# Antibody mutations at the interface with an archaeal toxin

The target is an archaeal toxin, or possibly one domain of it.

Target sequence: MITWKNKPLIPDHNRNADGEMVELGLEIYQVIELLETGAEISRRKKGIIEKWCHRGQSIYIVAVEDYEDYWLIRHVGKIRATKDKLKIMRGEHHA

The binder is an antibody Fv, with each chain numbered sequentially.

Starting sequences: VH: QVQLVQSGAEVKKPGASVKLSCKASGYTFTKYLIHWVRQAPGQSLEWLGWIEPKYGIIQYSQKFQDRVTITRDTSARTSYMELSSLRSGDTAVYFCARDEGGRLPGILIYWGKGTLVTVSS VL: DIQMTQSPDSLAVSLGERATINCKSSQSLYSSSFKGNRLAWYQQKPGQPPKVLIYWASDRLSGVPDRFSASGSGTDFTLTISSLQAADVAVYYCHQFSLLSQTFGQGTKVEIK

Structure prediction before any mutation:
């Protein structure tokens, strides 16, 4: 399975998404796992999905943009799992 | 000076498999998709699939998905296409082409010269 | 899969006259993300790979002569050669370029009458 929601994921080779994936040691299948398991964070820009995944003392972040026939991976990141950040995750996904 | 250099012509019998190569030069291999497209004599172009070379992301044509395998070797800057269970209708010129990406996803400007595969009994 | 149907299958046009090729898709090719139609036109001469002329339905690739123009939206598209030259004798293909699947029309052979 090389797709998420029946569309392929392509890293943005013209932004730093490739560098971010290398720094975090993430392969495509792991990005898909983060997208499948993460809490969706509200975004203002239509067509962008941002997911936060709590893992130990960290939150992994994945942002993808919907181009209708594929997803563009815009950003992957890792931040410290503070109480404020965890509150954001829980509030956005309990509805 | 983007170049896609394809392997030489092949003659195969029905039921065999063929594996073709496409070696890229003049650009960063891992930054662009490679498409495989074939053309039977006197016929239109048929898309077989594409590969994203860095992570090995693949999309196959629905028609060919059970017989085609697209791979790459990033250290060799080469994509491969293997077609199994060959039949006479698979006689064609097989092209590789580079996807421009960005604002032009799916647009194929740079093509290999093609490899003729002949399937005959 | 999106079906692409060209008309006519072949076309004979006198030098200097207009050649018109039509292409229809079974589904709309419009992309709201790109604000354009995912339709390209390719030229192919014998023994050569295809060469893209037009992308996004109407945008001419750099180096393509002004006599090539194209229009259309949704499901109906047209390639026009305003004044046919000998160098324009070729087969022309329309192409939908979604990353989910690629489809070429069956081709239109353009000849000198």
């Amino acid at each position: 399975m090389i797709t998420w929601k029946n569309k392929p994921l392509i890293p943005d080779h013209n932004r730093n998404a490739d560098g971010e994936m290398v720094e975090l040691g993430l392969e495509i299948y792991q990005v898909i796992e983060l997208l499948e398991t993460g809490a969706e964070i509200s975004r203002r820009k239509k067509g962008i999905i941002e997911k936060w995944c709590h893992r130990g003392q960290s939150i992994y972040i994945v942002a993808v943009e919907d181009y209708e026939d594929y997803w563009l991976i815009r950003h992957v990141g890792k931040i410290r799992a503070t109480k404020d950040k965890l509150k954001i995750m829980r509030g956005e996904h309990h509805a | 000076q983007v170049q896609l250099v394809q392997s030489g012509a092949e003659v195969k019998k029905p039921g065999a498999s063929v594996k073709l190569s496409c070696k890229a030069s003049g650009y960063t291999f891992t930054k662009y998709l490679i498409h495989w497209v074939r053309q039977a004599p006197g016929q239109s172009l048929e898309w077989l699939g594409w590969i994203e070379p860095k992570y090995g992301i693949i999309q196959y044509s629905q028609k060919f998905q059970d017989r085609v395998t697209i791979t790459r070797d990033t250290s060799a800057r080469t994509s491969y296409m293997e077609l199994s269970s060959l039949r006479s209708g698979d006689t064609a010129v097989y092209f590789c082409a580079r996807d421009e990406g960005g604002r032009l996803p799916g647009i194929l400007i740079y093509w290999g010269k093609g490899t003729l595969v002949t399937v005959s009994s | 899969d999106i079906q692409m149907t060209q008309s006519p299958d072949s076309l004979a046009v006198s030098l200097g006259e207009r050649a018109t090729i039509n292409c229809k898709s079974s589904q709309s090719l419009y992309s709201s993300s790109f604000k354009g139609n995912r339709l390209a036109w390719y030229q192919q001469k014998p023994g050569q790979p295809p060469k893209v002329l037009i992308y996004w339905a109407s945008d001419r690739l750099s180096g393509v002569p002004d006599r090539f123009s194209a229009s259309g939206s949704g499901t109906d598209f047209t390639l026009t050669i305003s004044s046919l030259q000998a160098a324009d004798v070729a087969v022309y293909y329309c192409h939908q370029f979604s990353l989910l699947s690629q489809t070429f029309g069956q081709g239109t052979k353009v000849e000198i009458k």

The site spans the target's N-terminal region and its D66 to Y70 segment, taking in helix, strand and loop residues. All structures and binding outcomes here are computed, not measured. Each variant is compared with the template, the best design so far. The first template has no reliably predicted binding pose.

## Variant 1

With light S31->E and L99->I, the variant looks like a worse binder than the template in the prediction. Neither design is placed reliably, so contacts cannot explain the difference.

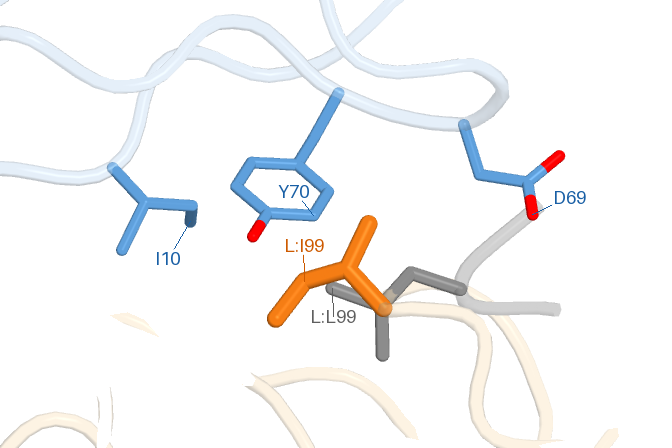
Light L99->I with target I10, D69 and Y70; close-ups show old side chains in gray, new ones in orange and target residues in blue. Throughout, dashed lines are the polar contacts of just the one model drawn; a bond that most other predictions lack is treated as absent in the text.

## Variant 2

Light F34->H produces looser predicted binding. This CDR-L1 ring becomes smaller and more polar, but the pose remains too uncertain to suggest a cause.

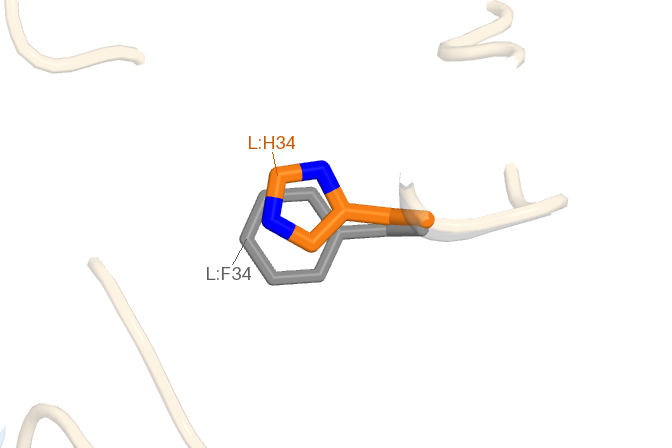
Light F34->H, with the old binder overlaid on the new pose and no target residue near enough to draw.

## Variant 3

The model says heavy G101->L strengthens the interface. A well-defined pose emerges, with the CDR-H3 leucine against target I10. Replacing glycine probably adds hydrophobic contact and may also stiffen the loop. This variant becomes the template.

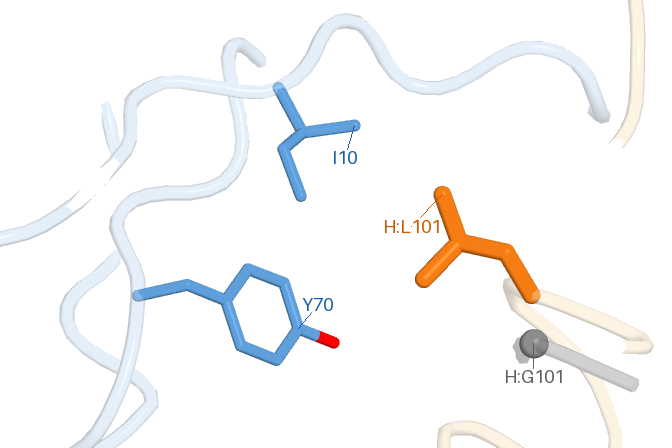
Heavy G101->L with target I10 and Y70.

## Variant 4

The heavy E52->T, Y55->N variant is predicted to be a much worse binder. In the template's CDR-H2, E52 hydrogen-bonds to target H13, while Y55 lies against target P11, D18, M21 and I28 and hydrogen-bonds to D18. The pose becomes uncertain, perhaps because the smaller replacements cannot reach these partners.

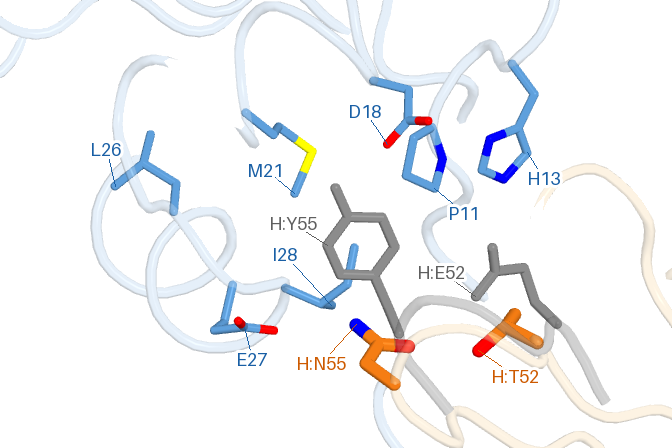
Heavy Y55->N and E52->T overlaid on the earlier pose, with target P11, H13, D18, M21 and I28 among the residues drawn.

## Variant 5

Heavy E52->Y alone gives far looser computed binding, and no dependable pose. A bulky ring is probably a poor substitute for the carboxylate that hydrogen-bonds to target H13.

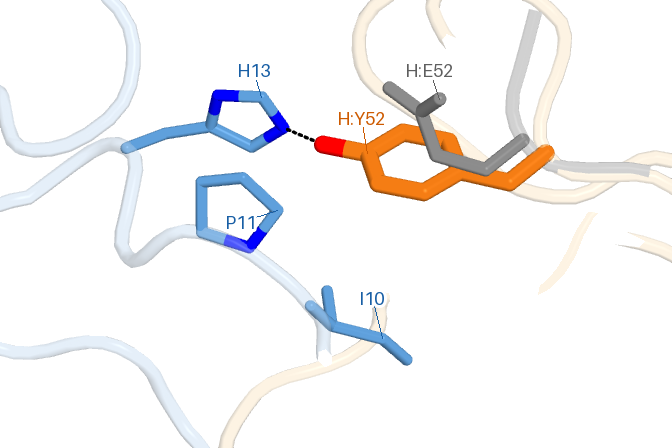
Heavy E52->Y with target I10, P11 and H13.

## Variant 6

Heavy T30->S with light F34->H, S98->G and L99->P greatly weakens the modelled interface. In the template, heavy T30 only grazes target H13, and light F34 rests on target Y67. Light S98 and the L99 backbone hydrogen-bond to target D69, while the L99 side chain meets target Y70.

The variant cannot be placed reliably. Glycine lacks the hydroxyl and proline the backbone NH, so CDR-L3 may lose its hold on D69, though no mutation is isolated.

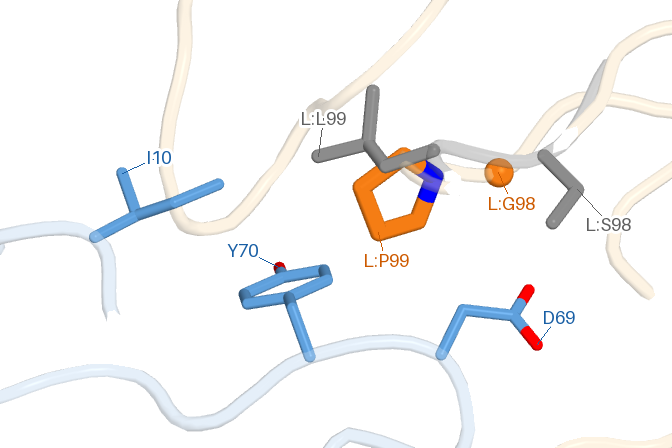
Light L99->P and S98->G with target I10, D69 and Y70.

## Variant 7

The heavy K54->N variant looks like a far poorer binder in the model, and its pose is unresolved. The CDR-H2 lysine lies against target D18 and forms a salt bridge with it. This template may depend on that pairing, which a short, neutral asparagine cannot supply.

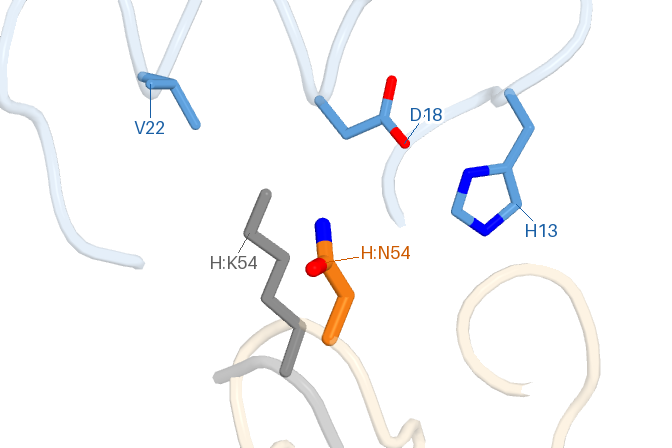
Heavy K54->N with target H13, D18 and V22.

## Variant 8

Heavy I57->L with light L100->S produces much looser predicted binding, without a trustworthy pose. In the template, heavy I57 contacts target I28 and light L100 contacts target D69. Altered branching at the first position or lost bulk at the second could spoil the fit.

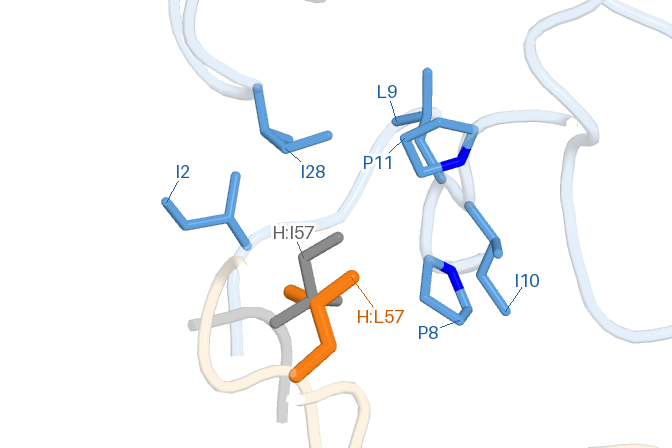
Heavy I57->L with nearby target residues, including I10, P11 and I28.

## Variant 9

The model says heavy Y55->F with light F34->H greatly strengthens the interface. Heavy F55 stays against target P11, D18 and M21, giving up the D18 hydrogen bond and the I28 contact. Light H34 keeps the contact with target Y67. Heavy K31 replaces heavy K54 as the salt-bridge partner of D18, and heavy P105 gains target Y70, while light S98 loses its bond to target D69.

Phenylalanine may better suit this largely hydrophobic patch. Light F34->H alone was unfavorable, but on a different template, so credit remains uncertain. Both mutations are carried forward.

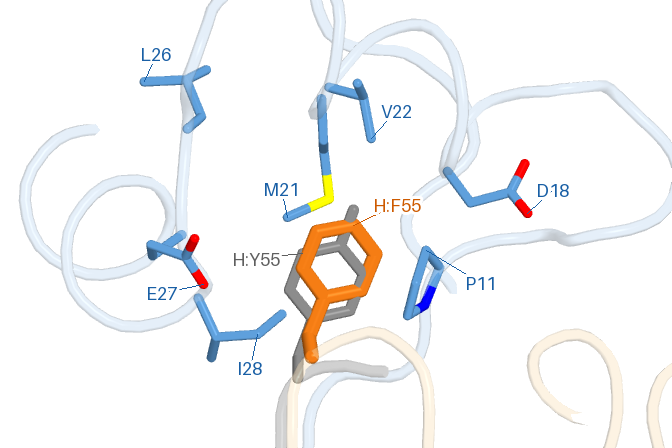
Heavy Y55->F with nearby target residues, including P11, D18, M21 and V22.

## Variant 10

With heavy P105->L and light L61->A, the variant is expected to be a better binder. Heavy L105 contacts target Y70 as the proline did, and light position 61 has no stable target contact in either form. Heavy L101 shifts from target I10 to H13 and N14, light S33 gains a hydrogen bond to target E68, and heavy Q59 leaves target M1.

Removing proline may let CDR-H3 settle differently, although the pair is not separated. Both mutations enter the template.

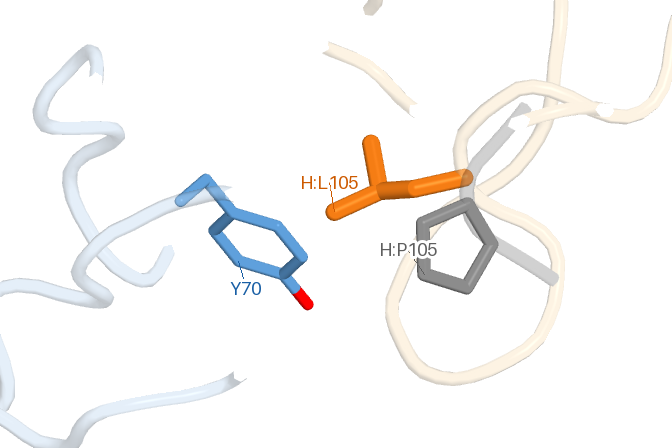
Heavy P105->L with target Y70.

## Variant 11

Light R38->T with L100->M loosens predicted binding. Light R38 forms salt bridges with target E68 and D69 and hydrogen-bonds to the Y67 backbone, whereas threonine makes no lasting contact. Light M100 keeps target D69 and adds K7, and light H34 gains a hydrogen bond to D69, but heavy L101 loses target H13. Losing the positive charge beside an acidic loop probably outweighs the gains.

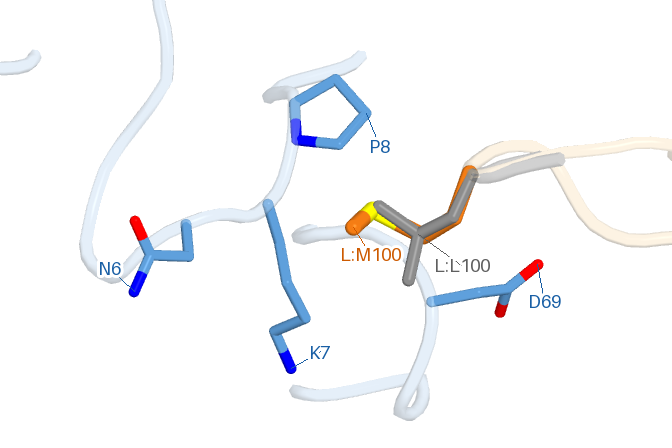
Light L100->M with target N6, K7, P8 and D69.

## Variant 12

In the model, light S32->E leaves the interface about as strong as before. The side-chain hydrogen bond to target E68 disappears, but the backbone bond stays. Light S33 adds its own backbone bond to E68, possibly compensating, while light R38 packs less against target D69. The template is unchanged.

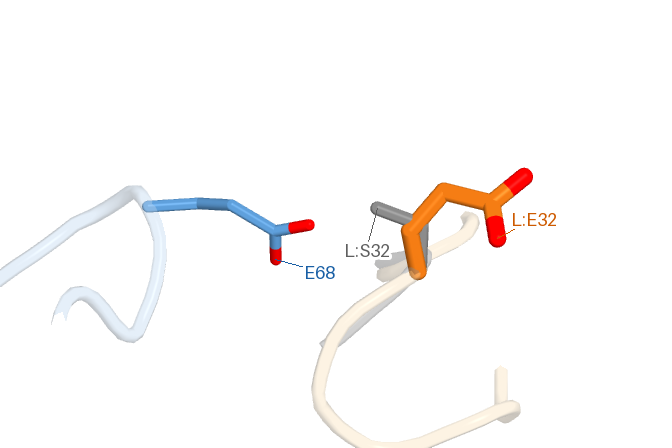
Light S32->E with target E68.

## Variant 13

The light F97->G variant looks like a worse binder in the prediction. Either residue only brushes target D69. However, light S32 loses its backbone bond to target E68, and light R38 loses its bonds to E68 and Y67, although heavy Q59 regains target M1. This suggests that the CDR-L3 ring supports CDR-L1 from within the antibody.

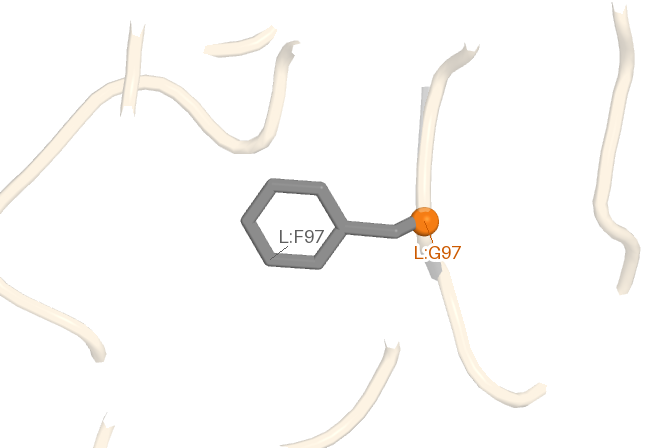
Light F97->G, with no target residue within drawing range.

## Variant 14

Heavy L101->F with light S33->L, F97->Y and L100->F gives far looser computed binding and an uncertain pose. In the template, heavy L101 meets target H13 and N14, light S33 lies against target Y67 and E68, and light L100 and, marginally, F97 touch target D69. Every replacement is larger, and leucine cannot make the serine's side-chain hydrogen bond to E68. Crowding or that lost bond could be responsible.

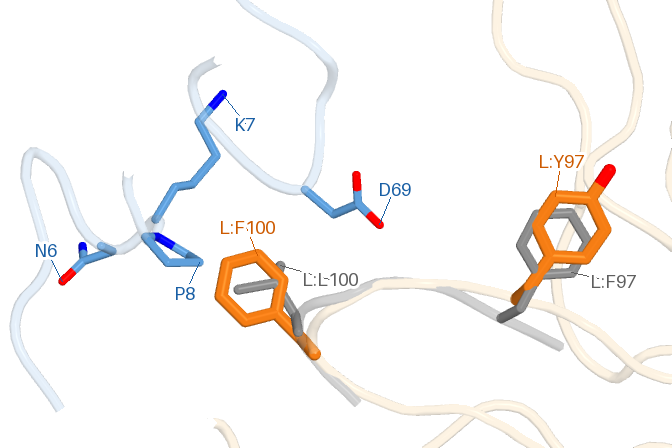
Light L100->F and F97->Y with target N6, K7, P8 and D69.

## Variant 15

The model says heavy E52->D with K54->L weakens the interface. Heavy D52 preserves the hydrogen bond to target H13, and heavy L54 rests on target H13 and V22, which the lysine only grazed. Heavy K31 loses its contact with H13, but the contacts do not clearly explain the decline.

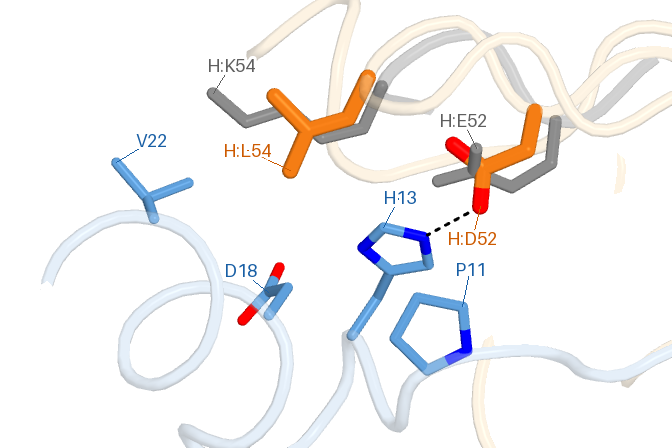
Heavy K54->L and E52->D with target P11, H13, D18 and V22.

## Variant 16

The variant combining heavy K54->Q, D99->T and I107->V with light S32->E is predicted to be a better binder. Heavy position 54 remains marginal to target H13 and V22, and heavy positions 99 and 107 still lack stable target contacts. Light E32 retains only the backbone bond to target E68, while heavy L105 gains target I10.

Light S32->E alone was neutral, so the heavy mutations probably contribute, perhaps by adjusting CDR-H3. All four are carried forward.

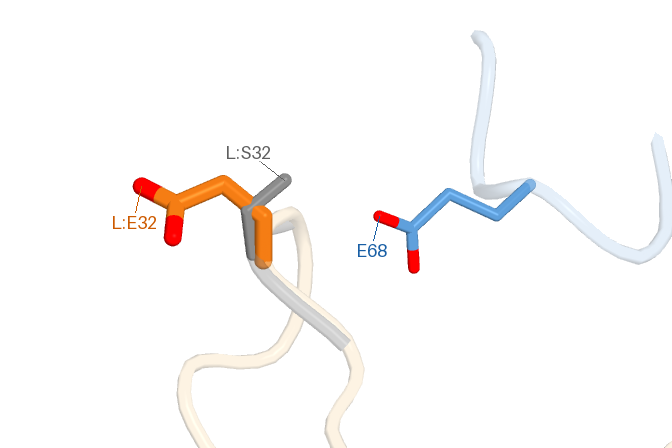
Light S32->E with target E68.

## Variant 17

Heavy K31->Q with light H34->V produces much looser predicted binding. The CDR-H1 lysine lies against target H13 and forms a salt bridge with D18, whereas glutamine scarcely reaches either. Light V34 still contacts target Y67, but light R38 loses its salt bridge to target E68 and heavy Y60 loses target M1. The lost charge pairs are a plausible cause, though either mutation could contribute.

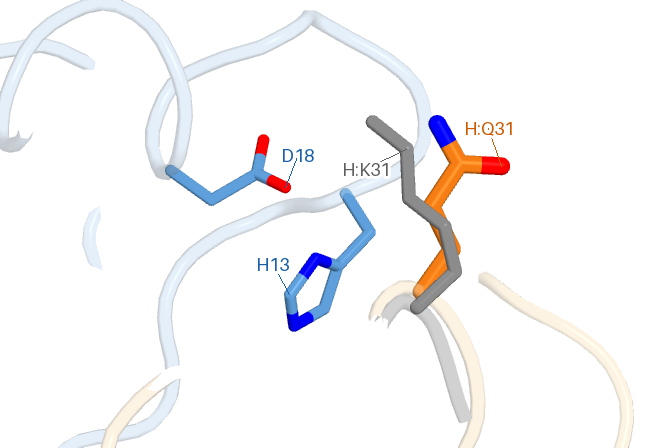
Heavy K31->Q with target H13 and D18.

## Final design and target preferences

Variant 16 is the best overall, with a confidently modelled interface and far better predicted binding than the start. It carries heavy K54->Q, Y55->F, D99->T, G101->L, P105->L and I107->V, plus light S32->E, F34->H and L61->A.

Final sequences: VH: QVQLVQSGAEVKKPGASVKLSCKASGYTFTKYLIHWVRQAPGQSLEWLGWIEPQFGIIQYSQKFQDRVTITRDTSARTSYMELSSLRSGDTAVYFCARTELGRLLGVLIYWGKGTLVTVSS VL: DIQMTQSPDSLAVSLGERATINCKSSQSLYSESHKGNRLAWYQQKPGQPPKVLIYWASDRASGVPDRFSASGSGTDFTLTISSLQAADVAVYYCHQFSLLSQTFGQGTKVEIK

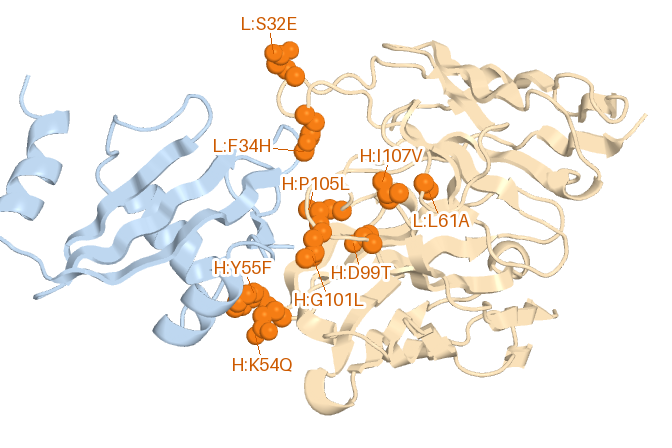
The final complex, with the target in pale blue, the binder in pale orange and side chains that differ from the start as orange spheres.

The predictions favor positive charges opposite the target's acids: heavy K31 at D18, and light R38 at E68 and D69. That acidic loop also takes hydrogen bonds from light S31 and S33 and from the backbones of light residues 32, 33 and 99. A carboxylate at heavy 52 suits target H13.

Nonpolar side chains supply much of the remaining contact. Heavy F55 covers target P11, M21 and V22, heavy W50 meets P8 and I10, and heavy I57 meets I28. Leucines fit at heavy 101, against target H13 and N14, and at heavy 105, against I10 and Y70. Light L99 and L100 rest on target Y70 and D69 respectively, and light H34 on Y67.

The predictions disfavor tyrosine at heavy 52 and removal of the supporting ring at light 97. With less certainty, because these mutations came in combinations, they also argue against neutralizing heavy K31 or light R38, placing proline at light 99, shrinking heavy 55, or enlarging several contact residues at once.